Designing a minibinder against glutamyl-Q tRNA(Asp) synthetase

The target is glutamyl-Q tRNA(Asp) synthetase from Enterobacterales, and the sequence used may be one domain of it.

Target sequence: MRIRQQHPVTQFTDQLRGIIHADEKLAREDFIIHRRDGLFAYNLAVVVDDHFQGVTEIVRGADLIEPTVRQISLYQLFGWKVPDYIHLPLALNPQGAKLSKQNHAPALPKGDPRPVLIAALQFLGQQAEAHWQDFSVEQILQSAVKNWTLTAVPESAIVNSTFSNASC

The site combines a strand available for backbone pairing, neighbouring charged residues, and helices rich in nonpolar side chains. A 79-residue minibinder meets it mainly through its first two strands and a helix.

Starting binder: GVRYVLESVLIPEDDKDAIINVRLWKVNDDSPIIVYPEEYPFTFSSDSDDSDEEKKSKLKFFAPLLYVYYLLLLSSDDN

Predicted complex (target, then binder):
Amino acid sequence: MRIRQQHPVTQFTDQLRGIIHADEKLAREDFIIHRRDGLFAYNLAVVVDDHFQGVTEIVRGADLIEPTVRQISLYQLFGWKVPDYIHLPLALNPQGAKLSKQNHAPALPKGDPRPVLIAALQFLGQQAEAHWQDFSVEQILQSAVKNWTLTAVPESAIVNSTFSNASC
Amino acid sequence: GVRYVLESVLIPEDDKDAIINVRLWKVNDDSPIIVYPEEYPFTFSSDSDDSDEEKKSKLKFFAPLLYVYYLLLLSSDDN
Repeated sequence: MRIRQQHPVTQFTDQLRGIIHADEKLAREDFIIHRRDGLFAYNLAVVVDDHFQGVTEIVRGADLIEPTVRQISLYQLFGWKVPDYIHLPLALNPQGAKLSKQNHAPALPKGDPRPVLIAALQFLGQQAEAHWQDFSVEQILQSAVKNWTLTAVPESAIVNSTFSNASC
Repeated sequence: GVRYVLESVLIPEDDKDAIINVRLWKVNDDSPIIVYPEEYPFTFSSDSDDSDEEKKSKLKFFAPLLYVYYLLLLSSDDN
């Protein structure tokens, strides 16, 4: 079964990347809502789930930019308000090999959050230095909020090399 | 193969408060397989002197931060 495109989405504004232009030919085509393509199931389910939860902002990997065009068309088809989007240059390994060994949700590691927090700030291009591990989590967050610079967040370049390996 | 999607979403609860969830989707599922945080790894402090605009700016900071934080945790397996 296909969703007929009455009002194709050909562009949208990403909060990090600015105006993103979709492939106009692809955006105008009907898309199939019953195919085995797992992205279709995700597209419909996430739009419905996010709407009912009142989601206003979505942050995810840049590999989801094309699905975002289709998700916006679904929001518009349903008459729902479109959330704001940020697409970071970071994404999970598409195969998710470590996660596929688990038939249920992975448990989060316990421990000191500071090394991972500092690494996350560094991935976001923010000021974060190794000696910040001498500060409390609250002090790190206070400095990070004060120093936050969205335009310093990388738009491209390091997705695959940094995705599989944290710099902690 | 199976594909996974990680996303961080902002959910306002009222004019002053919001929830940030980080969600892991397994492609072909009709709901996320987990929603973080079930337990926050660190405390977000709210300054009572913050304006509504300052509070919204802090939330726009935390959503990307939490996305990358959980991405790194999920990727930190040695193998």

All structures and changes in binding described here are computed rather than measured. Each round mutates the best design so far, and its mutations are carried forward only if predicted binding improves.

Round 1. S8Q changes binder Ser8, in the first strand, whose backbone hydrogen-bonds to that of target Val59. Is this variant worth pursuing for binding?

Result: No, it is predicted to bind worse. Gln8 keeps the hydrogen bond, but the binder shifts, and its Phe61 loses contact with target Leu121, among other changes. The local contacts do not explain the decline.

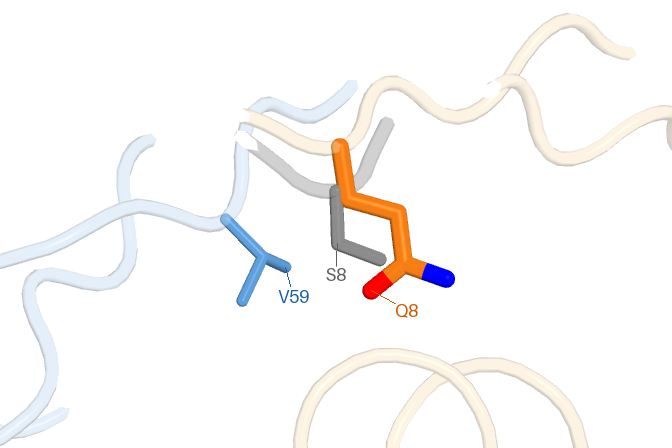
S8Q beside target Val59, with the old side chain gray, the new one orange and the target blue. Here and below, any dashes link polar atoms that lie close in one sampled model; the discussion ignores those that don't recur across predictions.

Round 2. V5N/P12D/L65D changes binder Val5, which touches target Tyr42 and Leu64, and binder Pro12, which touches target Thr56. In the binder's helix, Leu65 rests against target Leu117, Ala120, Leu121 and Leu124. Is this variant worse at binding than the best design so far?

Result: Yes, it is predicted to be far worse, and the binder cannot be placed reliably. Burying aspartate's charge among leucines is a likely cause, though the three mutations are not tested separately.

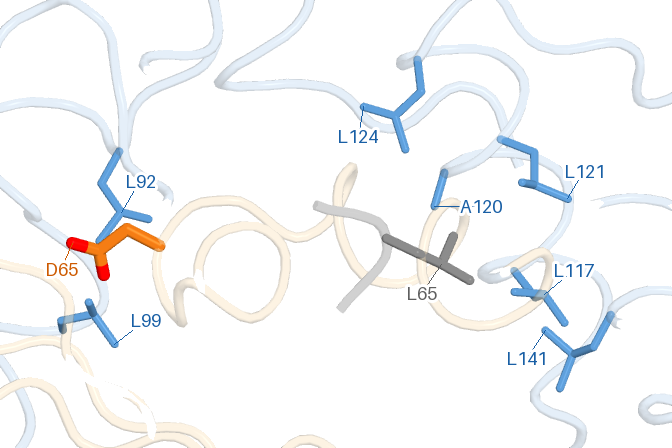
L65D laid onto the earlier pose, near target Leu117, Ala120, Leu121 and Leu124.

Round 3. R3I/E7D/P64T replaces binder Arg3 and Glu7, strand residues that form salt bridges with target Asp63 and Arg60, respectively. Glu7 also hydrogen-bonds to target Tyr42, while Pro64, in the binder's helix, touches target Val59 and Trp148. How does binding compare with the best design so far?

Result: Modelled binding is far worse. Ile3 and Asp7 make no lasting contacts, Thr64 adds target Leu88 and Leu124, and the binder shifts, losing its backbone bond to target Val59. Aspartate may be too short to reach glutamate's partners, but no single mutation can be blamed.

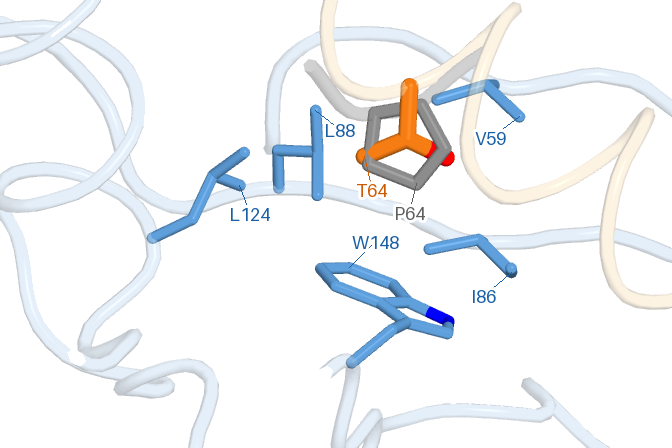
P64T among target Val59, Leu88, Leu124 and Trp148.

Round 4. D29N/L71F/L74I changes binder Asp29, a loop residue with no stable target contact, and two helix residues. Binder Leu71 touches target Leu90 and Leu92, and binder Leu74 touches target Pro106. Is this variant worth pursuing?

Result: Not for binding, which is predicted to be about the same. Phe71 adds target Ala91 and Phe163, and Ile74 switches to target Leu99. One adequate nonpolar fit seems to replace another.

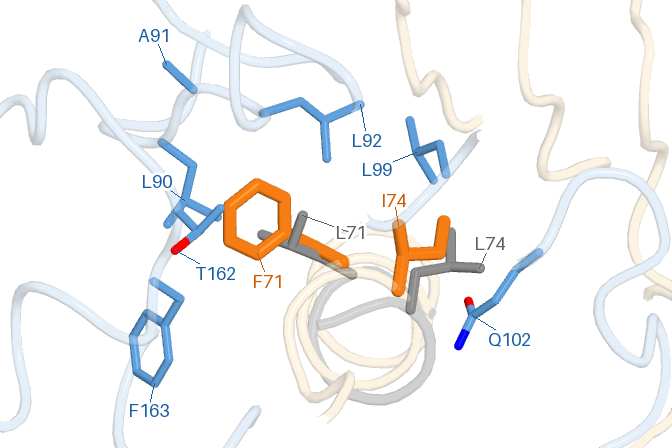
L71F/L74I near target Leu90, Ala91, Leu92, Leu99 and Phe163.

Round 5. V68L enlarges Val68 in the binder's helix, which lies against target Leu90, Ala120, Phe123 and Leu124. Does it bind worse than the best design so far?

Result: No, the predictions are comparable. Leu68 exchanges target Leu90 for Leu88 and keeps the other partners, suggesting that this hydrophobic patch accepts either side chain.

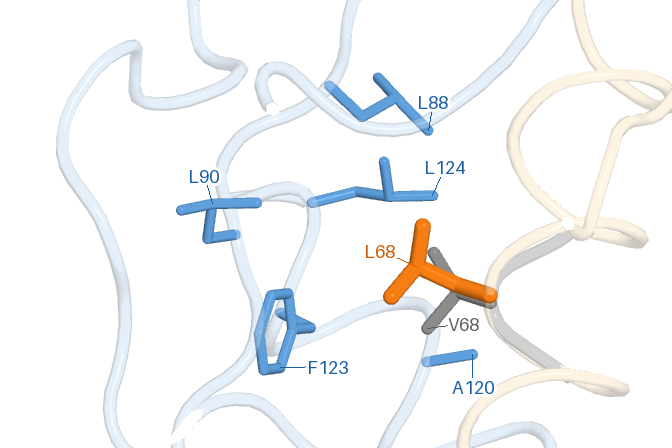
V68L among target Leu88, Leu90, Ala120, Phe123 and Leu124.

Round 6. R3K/V9P/L65P changes binder Arg3, paired with target Asp63; binder Val9, a strand residue against target Val55 and Ile58; and binder Leu65, on the patch around target Leu121. How does binding compare after these mutations?

Result: It is predicted to be far worse, with no dependable bound arrangement. Proline lacks a backbone NH and can disrupt both strands and helices, so either new proline could be responsible.

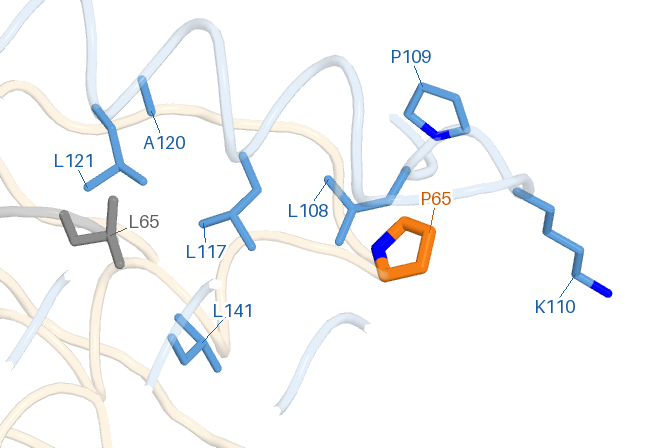
L65P laid onto the earlier pose, near target Leu117, Ala120 and Leu121.

Round 7. N28H changes Asn28, in the binder's second strand, which has no consistent contact with the target. Is the variant worth pursuing?

Result: Not for binding, which is essentially unchanged in the model. His28 only grazes target Arg36 and Gly38, probably too lightly to matter.

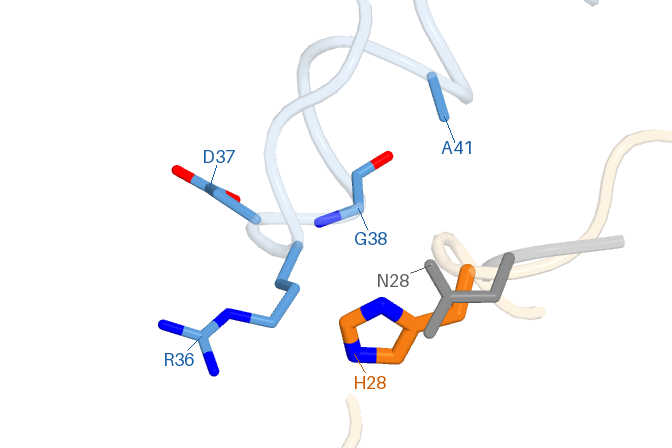
N28H near target Arg36 and Gly38.

Round 8. P64T alone replaces the binder's helix proline, which touches target Val59 and Trp148. Is this variant worse at binding than the best design so far?

Result: No, it is predicted to bind better, and P64T is carried forward. Thr64 keeps target Trp148 and trades Val59 for Leu88 and Leu124. Threonine may fit this pocket better, and its backbone NH may steady the helix. The decline in round 3 therefore probably involves R3I, E7D or both.

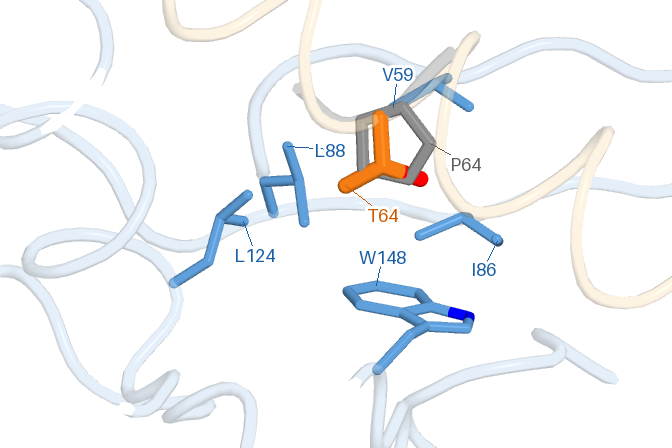
P64T with target Val59, Leu88, Leu124 and Trp148.

Round 9. E7W/F61Y/L74F changes binder Glu7, the partner of target Tyr42 and Arg60. In the helix, binder Phe61 touches target Leu121, Ala144, Val145 and Trp148, and binder Leu74 touches target Pro106 and Leu108. How does binding compare with the best design so far?

Result: Computed binding is far worse. Trp7 lies against target Tyr42, Val46, Ile58, Arg60 and Leu64, but the salt bridge and hydrogen bond are gone. Tyr61 loses target Leu121 and hydrogen-bonds to the backbone of target Ala144, while Phe74 touches target Leu99 and Pro106. Losing glutamate's polar pairing is a plausible cause, although the other mutations may contribute.

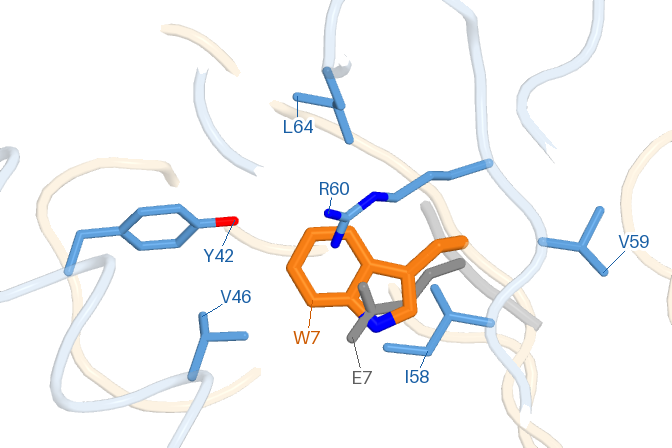
E7W among target Tyr42, Val46, Ile58, Arg60 and Leu64.

Round 10. V5L lengthens binder Val5, in the first strand, which touches target Tyr42 and Leu64. Is it worth pursuing for binding?

Result: No, predicted binding stays about the same. Leu5 keeps both partners, so the extra carbon appears to fit without adding much.

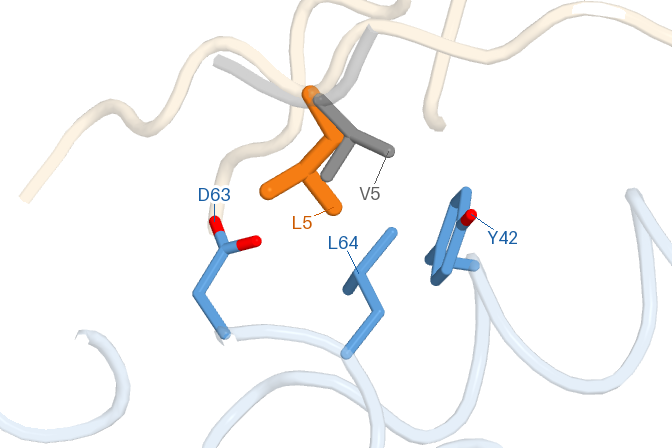
V5L beside target Tyr42 and Leu64.

Round 11. S8P replaces binder Ser8, whose backbone pairs with target Val59. Does this variant bind worse than the best design so far?

Result: Yes, far worse in the prediction. Pro8 touches target Val59, but the backbone hydrogen bond disappears. Proline's missing NH probably interrupts the pairing of the strands.

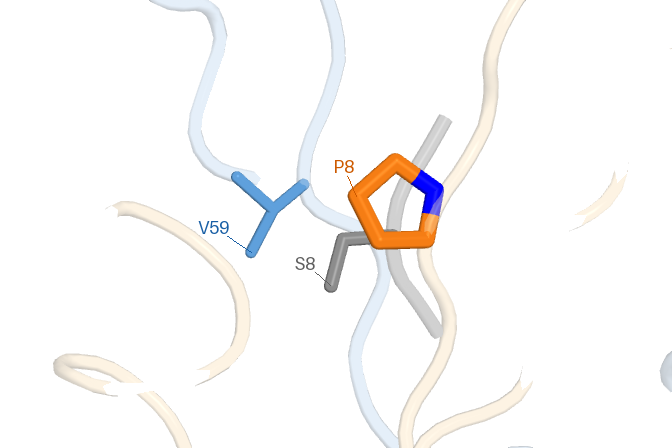
S8P beside target Val59.

Round 12. S57R/K60Q/A63R alters the binder's helix. Its Ser57 makes a backbone hydrogen bond to target Trp148, its Lys60 hydrogen-bonds to target Gln15 and touches target Glu57, and its Ala63 just brushes target Val59. How does binding compare afterwards?

Result: It is predicted to be better, and all three mutations are carried forward. The binder shifts, and Arg57 hydrogen-bonds to the backbone of target Val145. Gln60 touches target Ile86 and hydrogen-bonds to target Trp148, while Arg63 lies along target Val59 and forms a salt bridge with target Glu57. These polar pairings may explain the gain, but the credit belongs to the set.

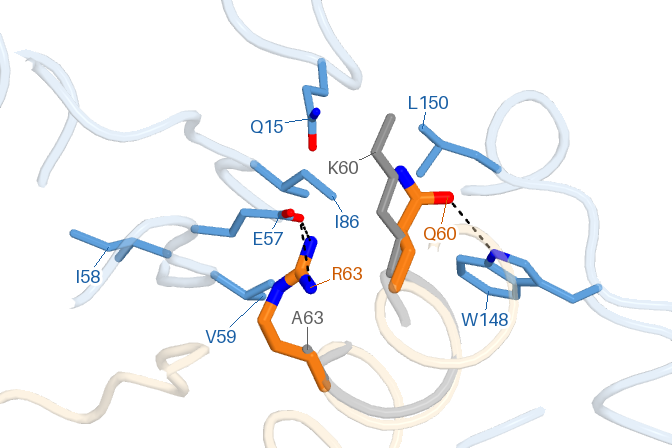
K60Q/A63R near target Gln15, Glu57, Val59, Ile86 and Trp148.

Round 13. R23Y/Q60L/S75R changes binder Arg23, in the second strand, which forms a salt bridge with target Asp50 and a hydrogen bond with target Gln53. Binder Gln60 meets target Ile86 and Trp148, and binder Ser75, further along the helix, skims target Leu99. Is this variant worth pursuing for binding?

Result: No, it is expected to bind worse. Tyr23 keeps the bond to target Gln53 but loses the salt bridge, and Leu60 touches target Trp148 without hydrogen-bonding. Those losses may outweigh Arg75's new bond to the backbone of target Leu99.

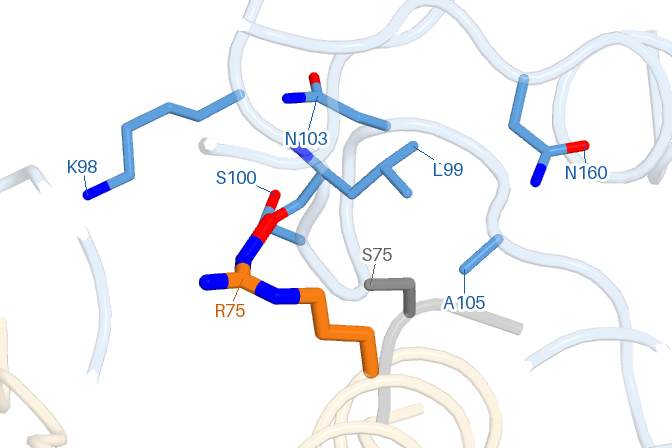
S75R near target Lys98, Leu99 and Ser100.

Round 14. S76R changes Ser76, near the end of the binder's helix, which makes no persistent target contact. Does it bind worse than the best design so far?

Result: No, their predicted binding is comparable. Arg76 finds no lasting partner either, which probably explains why.

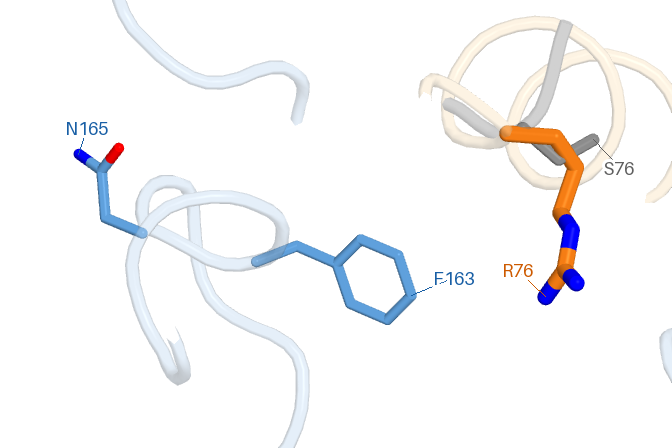
S76R with target Phe163 and Asn165.

Round 15. L73Y replaces binder Leu73, a helix residue against target Ala105 and Val116. How does binding compare with the best design so far?

Result: It is modelled to be comparable. Tyr73 rests on target Pro106 and Pro109 instead, apparently an even exchange.

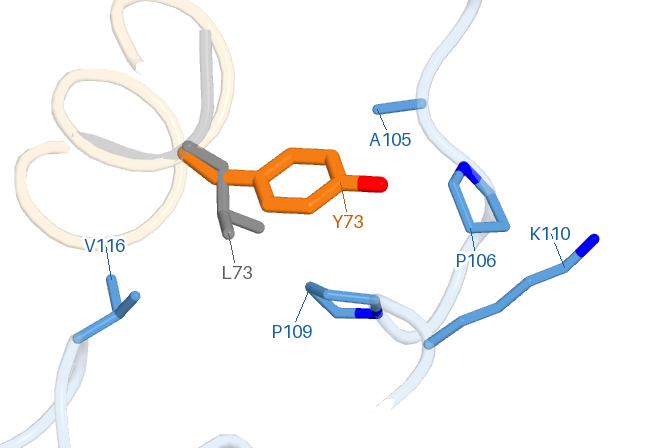
L73Y near target Ala105, Pro106, Pro109 and Val116.

The best design overall comes from round 12 and carries S57R/K60Q/A63R/P64T. It is predicted to bind far better than the starting binder, with a confidently modelled interface.

Final binder: GVRYVLESVLIPEDDKDAIINVRLWKVNDDSPIIVYPEEYPFTFSSDSDDSDEEKKRKLQFFRTLLYVYYLLLLSSDDN

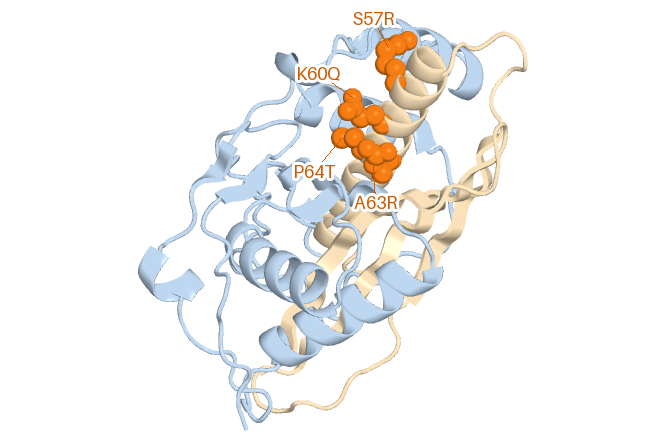
The final complex, with the target pale blue, the binder pale orange and side chains that differ from the start as orange spheres.

The predictions favor a binder that pairs a strand with the target and lays a helix across its nonpolar surface. Binder Ser8 and Leu10 supply backbone bonds to target Thr56, Glu57 and Val59, with nonpolar side chains at binder positions 5, 9 and 11 alongside. Binder Glu7 and Arg23 appear worth keeping opposite target Arg60 and Asp50, though neither is tested alone.

Along the binder's helix, the favored pattern is hydrophobic side chains at positions 61, 65 and 68, threonine over proline at 64, and the polar combination of Arg57, Gln60 and Arg63. The larger side chains tried at binder positions 5, 28, 68, 73 and 76 bring no clear predicted gain. The predictions argue against glutamine and especially proline at binder position 8 and, on the weaker evidence of combined mutations, against proline at 9 and aspartate or proline at 65.